A surface that mixes acidic side chains with histidine, tyrosine and small polar groups poses a hard chemical problem. Its polar atoms are already content in water, so a binder must replace the hydrogen bonds it displaces while also fitting the local shape. The surface studied here belonged to a ribosomal subunit interface protein from unclassified Candidatus Peregrinibacteria, and the sequence may represent one domain of it.

Target sequence: MNINFHAKNITLNPEHEEYIRHKLEHLTRLSAHLQDDSVQCDVHIEKGHDKSHGSHVEMKVSISVPNNLLYAEVFDSLQVTEAIDLLVDKLKHQIEKYKTKQ

Starting binder, an 88-residue miniprotein: DDDDDDDDDENERAFRRFVRRQFRRLNRYVDEFDDEEDLELFAKAVLAEIRQFAAERGISRRSAEEAERAFREVFKALKKLLKKKKKQ

Here is the predicted structure of the unmutated complex.
């Protein structure tokens, strides 16, 4: 699985990249289809600001698999680490569905 | 505008709350995961987030360094605890 990072209004440091890669690569254990180097995973991270809530992190992850797109999003996290943890839980459900429909 | 004079005190209070949240998360992480590598990657990423919060909110260097040091101390202690569990 090839992981691409797209950051806007935030500097994505190596520690965040390392953690996100680790969490997403762990998902590949759920399906061999995710382990292929041709599988593209796009991570979009954006920092926003809302007067009512202050700074927040928006994160979107898409995984392009044969005949499907696995997708999850979080719009209102305080931290990158929190956002990816929530997204991984959402993606686990989608991967299990993808496996049963193959 | 009228809130600008209190921003430094409010930012320092917000930082302390943010840091306390990270300590709680770190302790829960040990309960959820036994792998030292997972704990280390989590702790490094959270430490970077503490530094970023401090820089963005203009937190004093002293407060930021104290929080970072305290977080590293707890992380090291938890890592040692995980090593002891594996030996048993």
């Amino acid at each position: 699985m090839n992981i691409n990072f797209h950051a806007k209004n935030i500097t994505l440091n190596p520690e965040h990249e390392e953690y996100i890669r680790h969490k997403l690569e762990h998902l590949t254990r759920l399906s061999a289809h995710l382990q292929d180097d041709s599988v593209q995973c796009d991570v979009h991270i954006e920092k926003g600001h809302d007067k009512s809530h202050g700074s927040h992190v928006e994160m979107k992850v898409s995984i392009s698999v044969p005949n499907n797109l696995l997708y999850a999003e979080v719009f209102d996290s305080l931290q990158v680490t929190e956002a990816i943890d929530l997204l991984v839980d959402k993606l686990k459900h989608q991967i299990e569905k993808y496996k049963t429909k193959q | 505008d009228d809130d600008d004079d209190d921003d430094d005190d409010e930012n320092e209070r917000a930082f302390r709350r943010f840091v306390r949240r990270q300590f709680r998360r770190l302790n829960r992480y040990v309960d959820e995961f036994d792998d030292e590598e997972d704990l280390e990657l989590f702790a490094k990423a959270v430490l970077a987030e503490i530094r970023q919060f401090a820089a963005e909110r203009g937190i004093s260097r002293r407060s930021a360094e104290e929080a970072e040091r305290a977080f590293r101390e707890v992380f090291k202690a938890l890592k040692k605890l995980l090593k002891k569990k594996k030996k048993q």

Every structure and binding outcome below came from prediction, and none was measured.

In the starting model, the binder's first helix placed F18, Q22 and R25 against target Q79, while R21 paired with target E82. Its second helix ran along the target's E15, H16, E18, Y19 and H22, with binder E49 hydrogen-bonded to target H16, Q79, V80 and T81, and binder E56 reaching target K47. Each candidate carried substitutions in the binder and was compared with the working design, the best obtained up to that point.

The first candidate was F42V/E49D/E56D, and the predicted verdict was an equivalent binder. Valine at 42 still rested against target Y19. D49, one methylene shorter than glutamate, kept the hydrogen bonds to target H16 and Q79–T81, and D56 kept the salt bridge to target K47. Binder Y29, A45 and A48 picked up contacts, with no net benefit, so the starting sequence remained the working design.

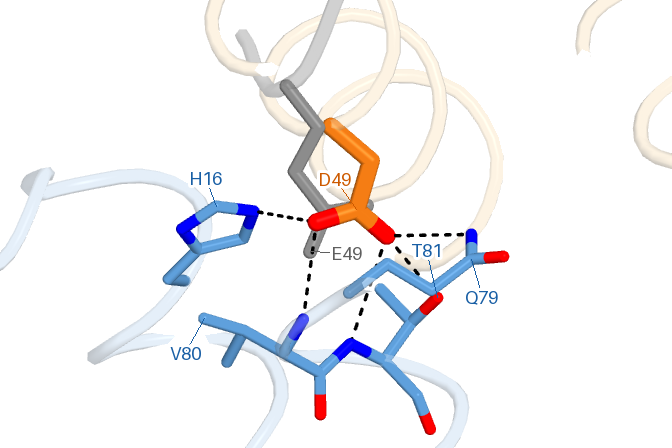
E49D beside target H16, Q79, V80 and T81, with the old side chain in gray, the new one in orange and target residues in blue. Only one of the repeated predictions is pictured each time, with dashes for its possible hydrogen bonds; the description keeps to bonds found in a majority of the models.

Swapped into the working design, R25V/A48V impaired predicted binding. V48 spread over target N13, E15 and H16, where alanine had only grazed N13. Valine at 25, however, could not replace arginine's hydrogen bonds to target Q79 and T81, and made no lasting contact. That loss plausibly outweighed the added packing, and the candidate was dropped.

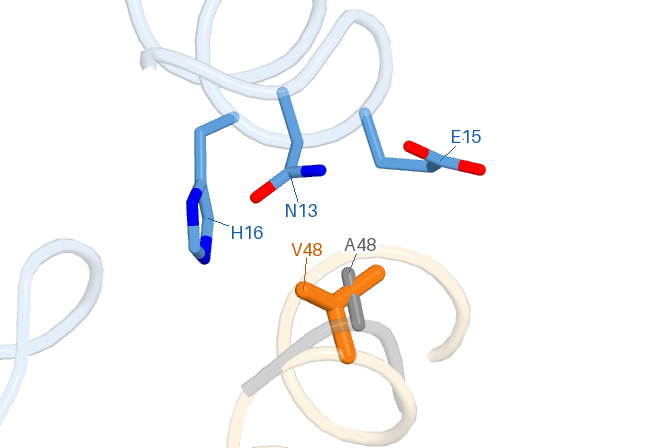
A48V with target N13, E15 and H16.

The binder with Q22N/E49D was predicted to outbind the working design. N22 kept the hydrogen bond to target Q79, although binder R25 lost its own. D49 preserved the glutamate's network and added a hydrogen bond from its backbone to target H16, which binder A45 and A48 now also engaged. Shorter side chains may have let the helices settle closer. Since E49D had already appeared in a neutral combination, it could not take sole credit. Both substitutions were carried forward.

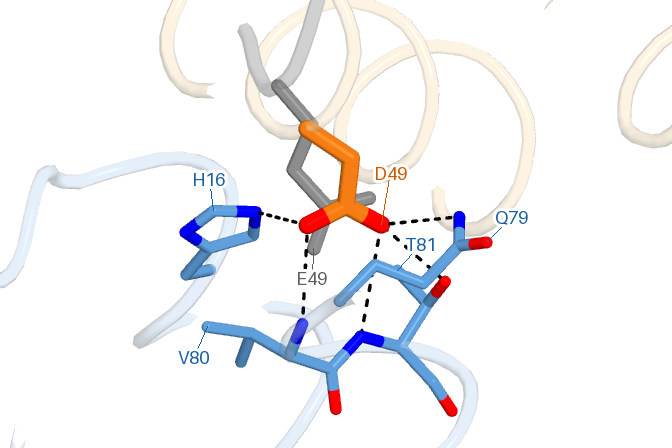
E49D with target H16, Q79, V80 and T81.

With L41I/K44R in place, the working design was only matched in predicted binding. I41 added target Y19 to the packing against E18 and H22, and R44 formed a salt bridge with target E18 while still lying against E15. Exposed salt bridges often return little more than the cost of removing water, which may explain the tie. Neither substitution was kept.

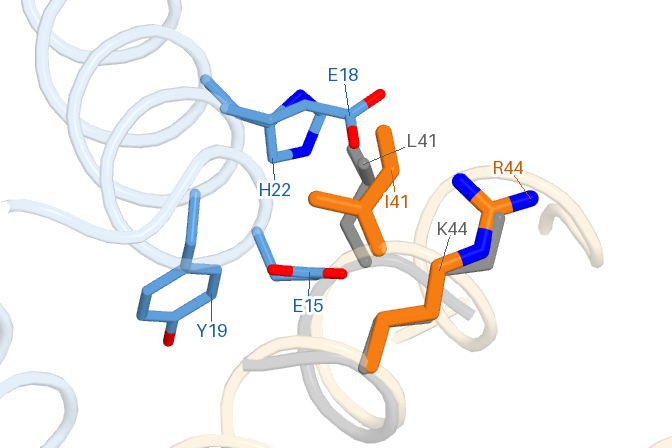
L41I and K44R with target E15, E18, Y19 and H22.

For D38E/F42L/R57L, the predicted verdict was an impaired binder. E38 gained a salt bridge to target K23, L42 reached target T81 as well as Y19, and L57 met target H53. Meanwhile binder D49 lost its hydrogen bond to the backbone of target V80 and its packing on T81. Gains at the edges seemed to have come at the expense of the centre, and the candidate was set aside.

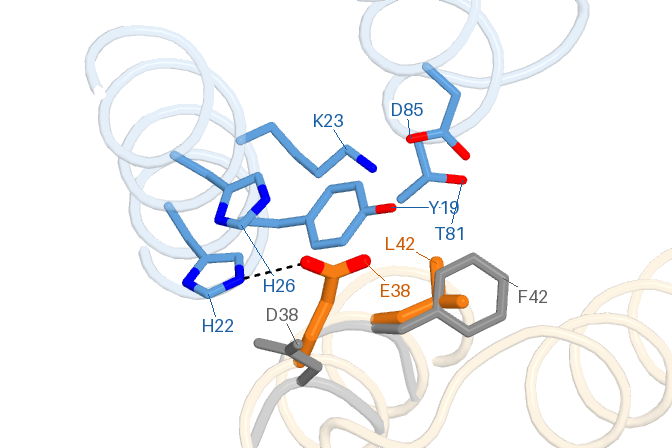
D38E and F42L among target Y19, H22, K23, H26, T81 and D85.

Introducing R21K/F42I weakened predicted binding. K21 preserved the salt bridge to target E82, I42 touched target Y19 and T81, and binder Y29 gained hydrogen bonds. Apart from binder E56 losing its packing against target K47, little was given up, so the contacts did not explain the decline. The working design stayed as it was.

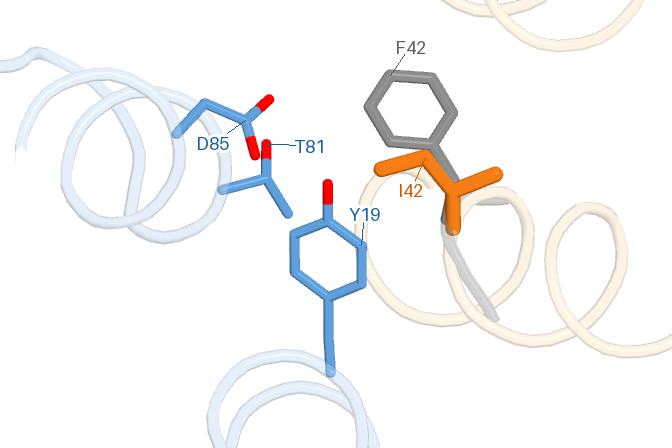
F42I with target Y19, T81 and D85.

The candidate with F42P/E56D/E66R matched the working design in predicted binding. Proline, normally disruptive within a helix, still lay against target Y19. D56 held target K47 but no longer reached S55, and R66 stayed clear of the target. Binder D38 let go of target H22, perhaps offset by new salt bridges from binder R28 and E32. Nothing was carried forward.

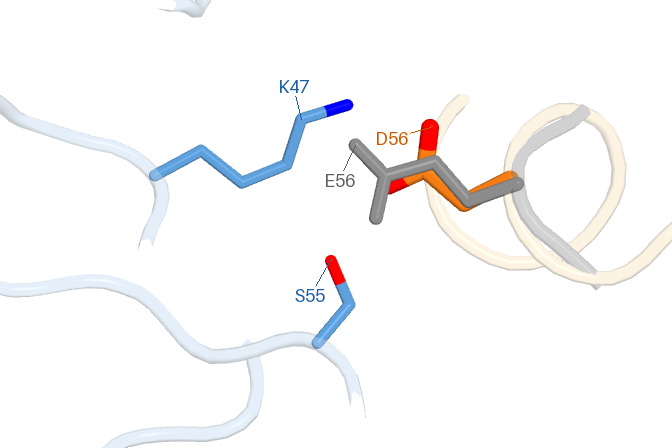
E56D with target K47 and S55.

Once A45V/R51F was made, the working design was predicted to be much the better binder. A45 had packed against target Y19 while its backbone hydrogen-bonded to target H16. Valine touched E15, Y19 and T81 but lost that bond, and binder V46, A48 and D49 all lost packing. F51 found no steady partner. The branched valine probably acted as a wedge, propping the helix away from the target, and the pair was rejected.

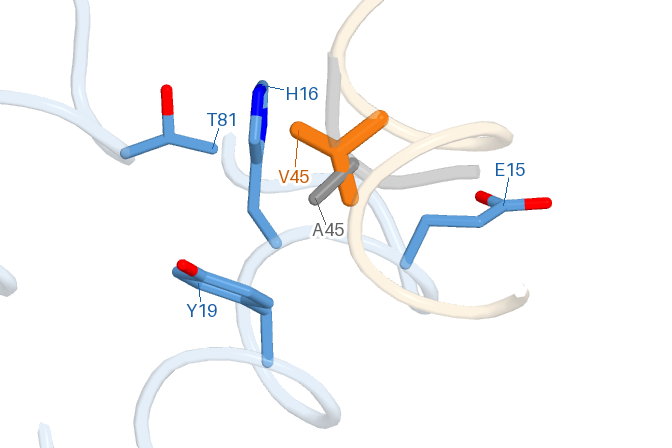
A45V with target E15, H16, Y19 and T81.

The predicted verdict on R25K/A45N was a severely impaired binder. No reliable bound arrangement emerged, so only the old contacts could be interpreted. R25 had hydrogen-bonded to target T81 and paired with target D85, a double role that lysine's single amino group might fill poorly. Asparagine also brought a larger, polar group to alanine's close approach to target Y19. The candidate was discarded.

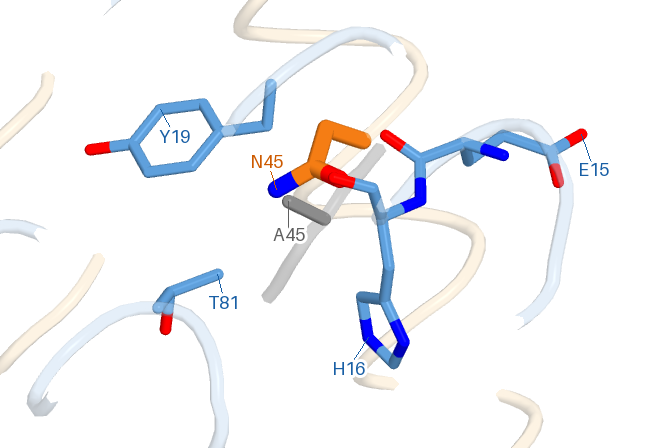
A45N with target E15, H16, Y19 and T81.

Placed in the working design, L41Y/A45R sharply reduced predicted binding and left the docking uncertain. L41 had fitted against target E18 and H22, one helical turn from A45, so both substitutions added bulk to the same face. Arginine might seem suited to the nearby target glutamates, but favorable charge cannot help where a side chain has no room. Neither was retained.

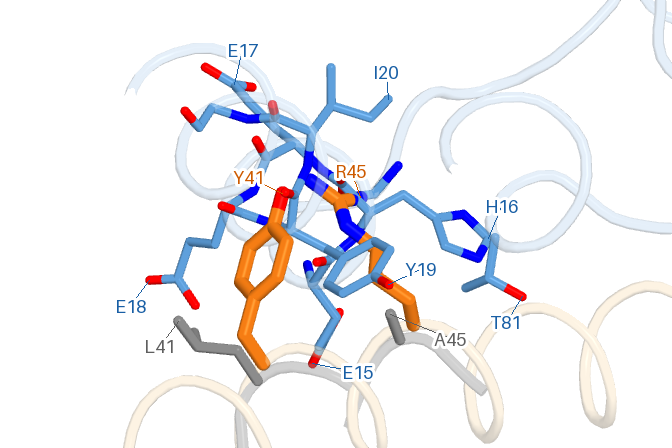
A45R and L41Y, laid onto the earlier design's pose, near target E15, H16, E18, Y19 and T81.

The binder with R21Q/R25K/D49M fell far short of the working design in predicted binding, and could not be placed with confidence. Q21 removed the charge that had paired with target E82, and R25 was again altered. Methionine could not reproduce the carboxylate's hydrogen bonds to target H16, Q79, V80 and T81. That was probably the heaviest loss, though it was not isolated, and the set was abandoned.

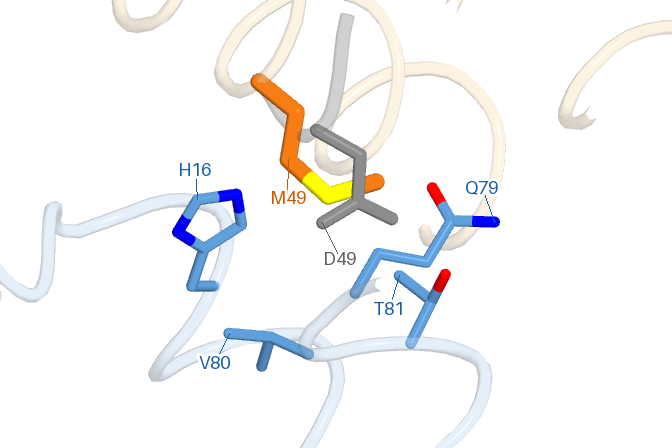
D49M with target H16, Q79, V80 and T81.

Against F18H/D49N/E56Y, the working design remained far ahead in predicted binding. The candidate had no dependable bound model. F18 had covered target L78 and Q79, and E56 had engaged target K47 and S55. Asparagine at 49 kept aspartate's size but exchanged an accepting oxygen for a donating amino group, a likely mismatch with the target's backbone NH groups. All three were dropped.

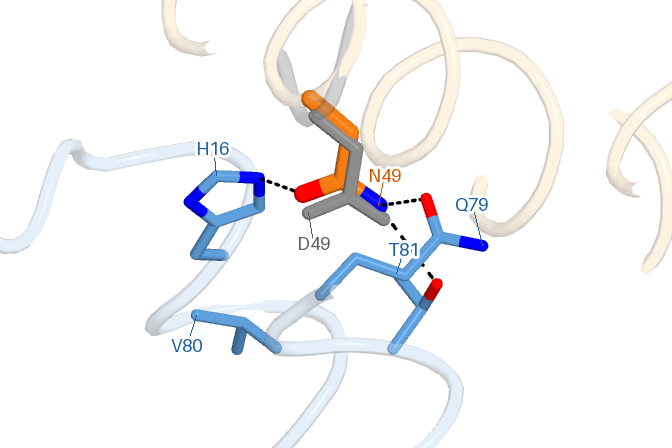
D49N with target H16, Q79, V80 and T81.

For A45F/Q52L, the prediction was a much poorer binder, with no trustworthy placement on the target. Q52 had rested against target I10, a contact that leucine should have been able to make. Suspicion therefore fell on the phenyl ring at 45, where only a methyl group had stood against target Y19. The working design was unchanged.

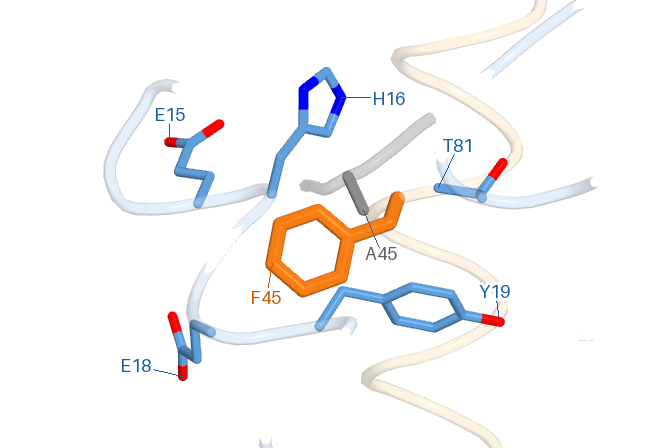
A45F with target E15, H16, E18, Y19 and T81.

Making A45I/A48G greatly impaired predicted binding, although a bound model was obtained. I45 packed against target Y19 and T81 but lost the backbone hydrogen bond to target H16, and G48 gave up its contact with that histidine. Binder V46 came away from target T81, and D49 lost its bond to target V80. The resemblance to A45V supported the idea of a wedge, though glycine may also have loosened the helix. The pair was not kept.

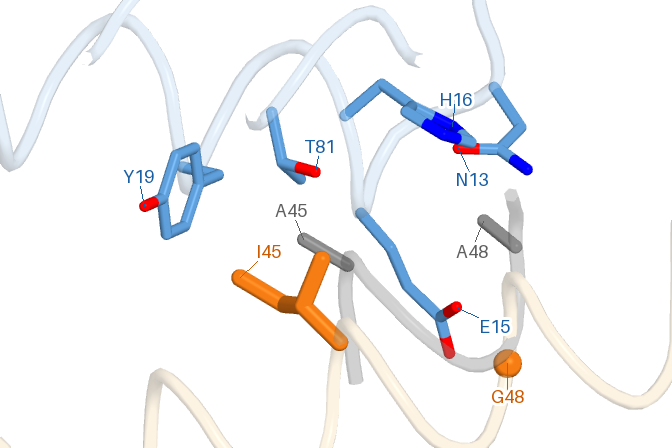
A45I and A48G with target N13, E15, H16, Y19 and T81.

The candidate with F18S/D38T/D49A was predicted to underperform the working design by a wide margin, and its position on the target was unresolved. It removed the ring that covered target L78 and Q79, altered the hydrogen-bond partner of target H22, and deleted the central carboxylate. With support withdrawn from so much of the interface, the blame could not be apportioned. It too was rejected.

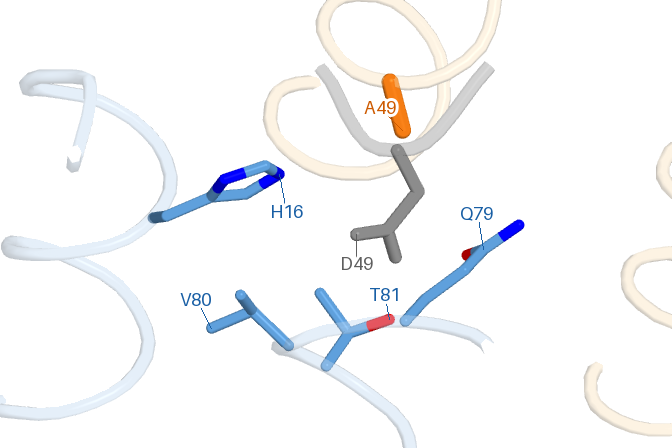
D49A with target H16, Q79, V80 and T81.

With Y29K/F33Y/K44R, the working design was surpassed in predicted binding. Neither Y29 nor F33 had been making a steady contact. K29 now formed a salt bridge with target D85, despite lying near the like charge of target K23, and the new hydroxyl of loop residue Y33 hydrogen-bonded to target Y19. R44 paired with target E18, and binder R51 with target E15. Since K44R had earlier been part of a tie, positions 29 and 33 were the likelier source of the gain, but none was tested alone. All three entered the working design.

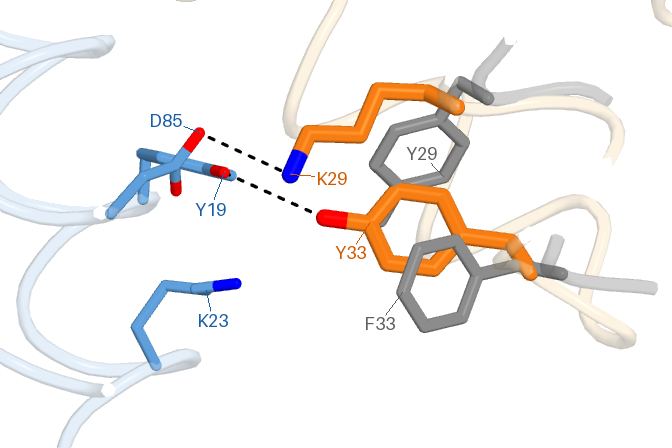
Y29K and F33Y with target Y19, K23 and D85.

The predicted verdict on R21Y/F42L/A45T was a greatly weakened binder, for which no credible complex was found. R21 by then only brushed target L78, and leucine at 42 had previously been compatible with docking. Threonine, branched like valine and isoleucine, was thus the leading suspect, probably crowding the approach to target H16 and Y19. The substitutions were discarded.

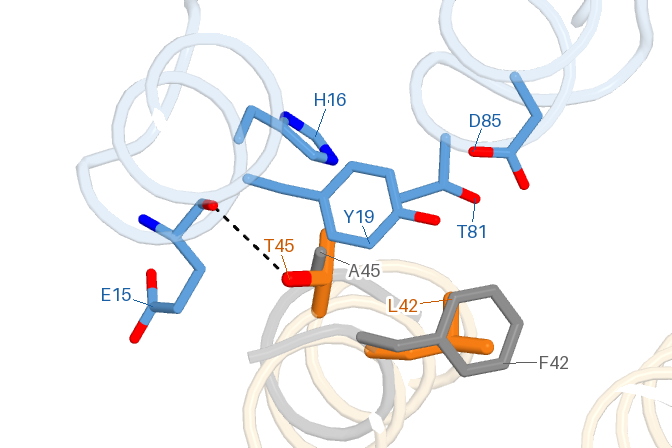
A45T and F42L with target E15, H16, Y19, T81 and D85.

Swapped into the working design, R20E/E68I/K87E left predicted binding essentially unaltered. None of these positions held the target before or after, which probably explained why even charge reversals were tolerated. The salt bridge from binder R51 to target E15 disappeared without evident cost. The working design stood.

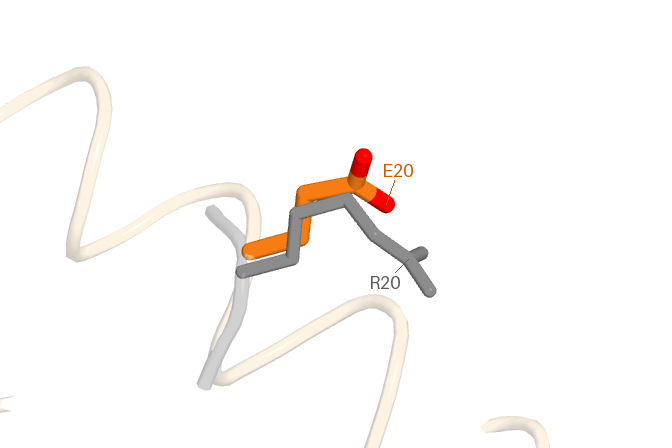
R20E, with no target residue close enough to be drawn.

The binder with R44N/V46T/A48L was predicted to match the working design. N44 gave up the salt bridge to target E18 and T46 only skimmed target Q79 and T81, while L48 extended across target N13, E15 and H16. The added packing may have balanced those losses. Position 48 appeared to have room for bulk that position 45 lacked, but the candidate was not adopted.

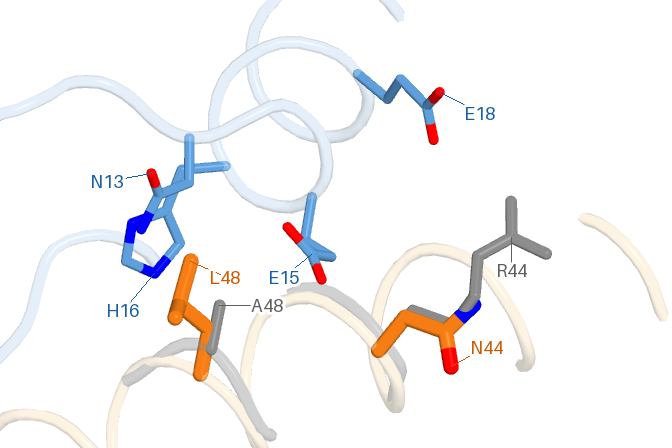
A48L and R44N with target N13, E15, H16 and E18.

The best design overall therefore carried Q22N/Y29K/F33Y/K44R/E49D. It was predicted to bind far better than the starting design, and its interface was modelled with confidence.

Final binder: DDDDDDDDDENERAFRRFVRRNFRRLNRKVDEYDDEEDLELFARAVLADIRQFAAERGISRRSAEEAERAFREVFKALKKLLKKKKKQ

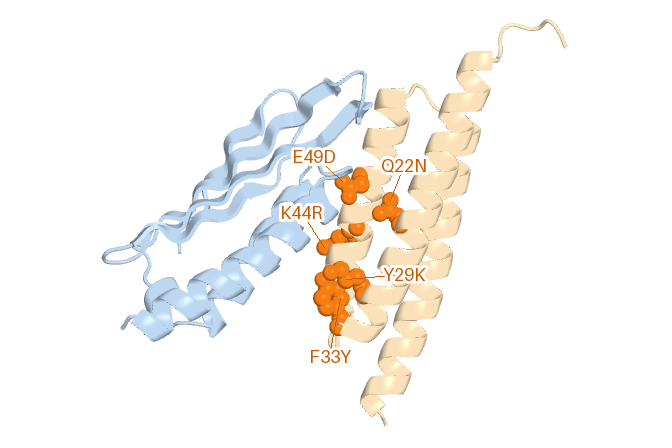
The whole final complex, with the target in pale blue, the binder in pale orange and the side chains that differ from the start as orange spheres.

For this target, the predictions favored a closely seated helix with alanine at binder position 45, against target H16 and Y19, and a carboxylate at 49, bonded to target H16 and Q79–T81. Aspartate served there in the best design, together with N22. Every candidate that enlarged residue 45 or removed the acid at 49 was predicted to bind far worse. Each carried other substitutions too, so the case rested on repetition.

Around that centre, the models favored F18 and N22 at target Q79, R25 at target T81 and D85, K29 at target D85, and a tyrosine hydroxyl at 33 for target Y19. Nonpolar side chains at 41 and 42 covered target E18, Y19 and H22. At 42, phenylalanine was retained and the smaller valine and proline appeared in ties, whereas leucine and isoleucine appeared only in poorer candidates. Positions 44, 46, 48 and 56 accepted some variation, and the salt bridges to target E15 and E18 seemed dispensable. The changes to avoid, on these predictions, were added bulk at 45, loss of the acid at 49, replacement of R25, and any extra contact that disturbed the central hydrogen bonds.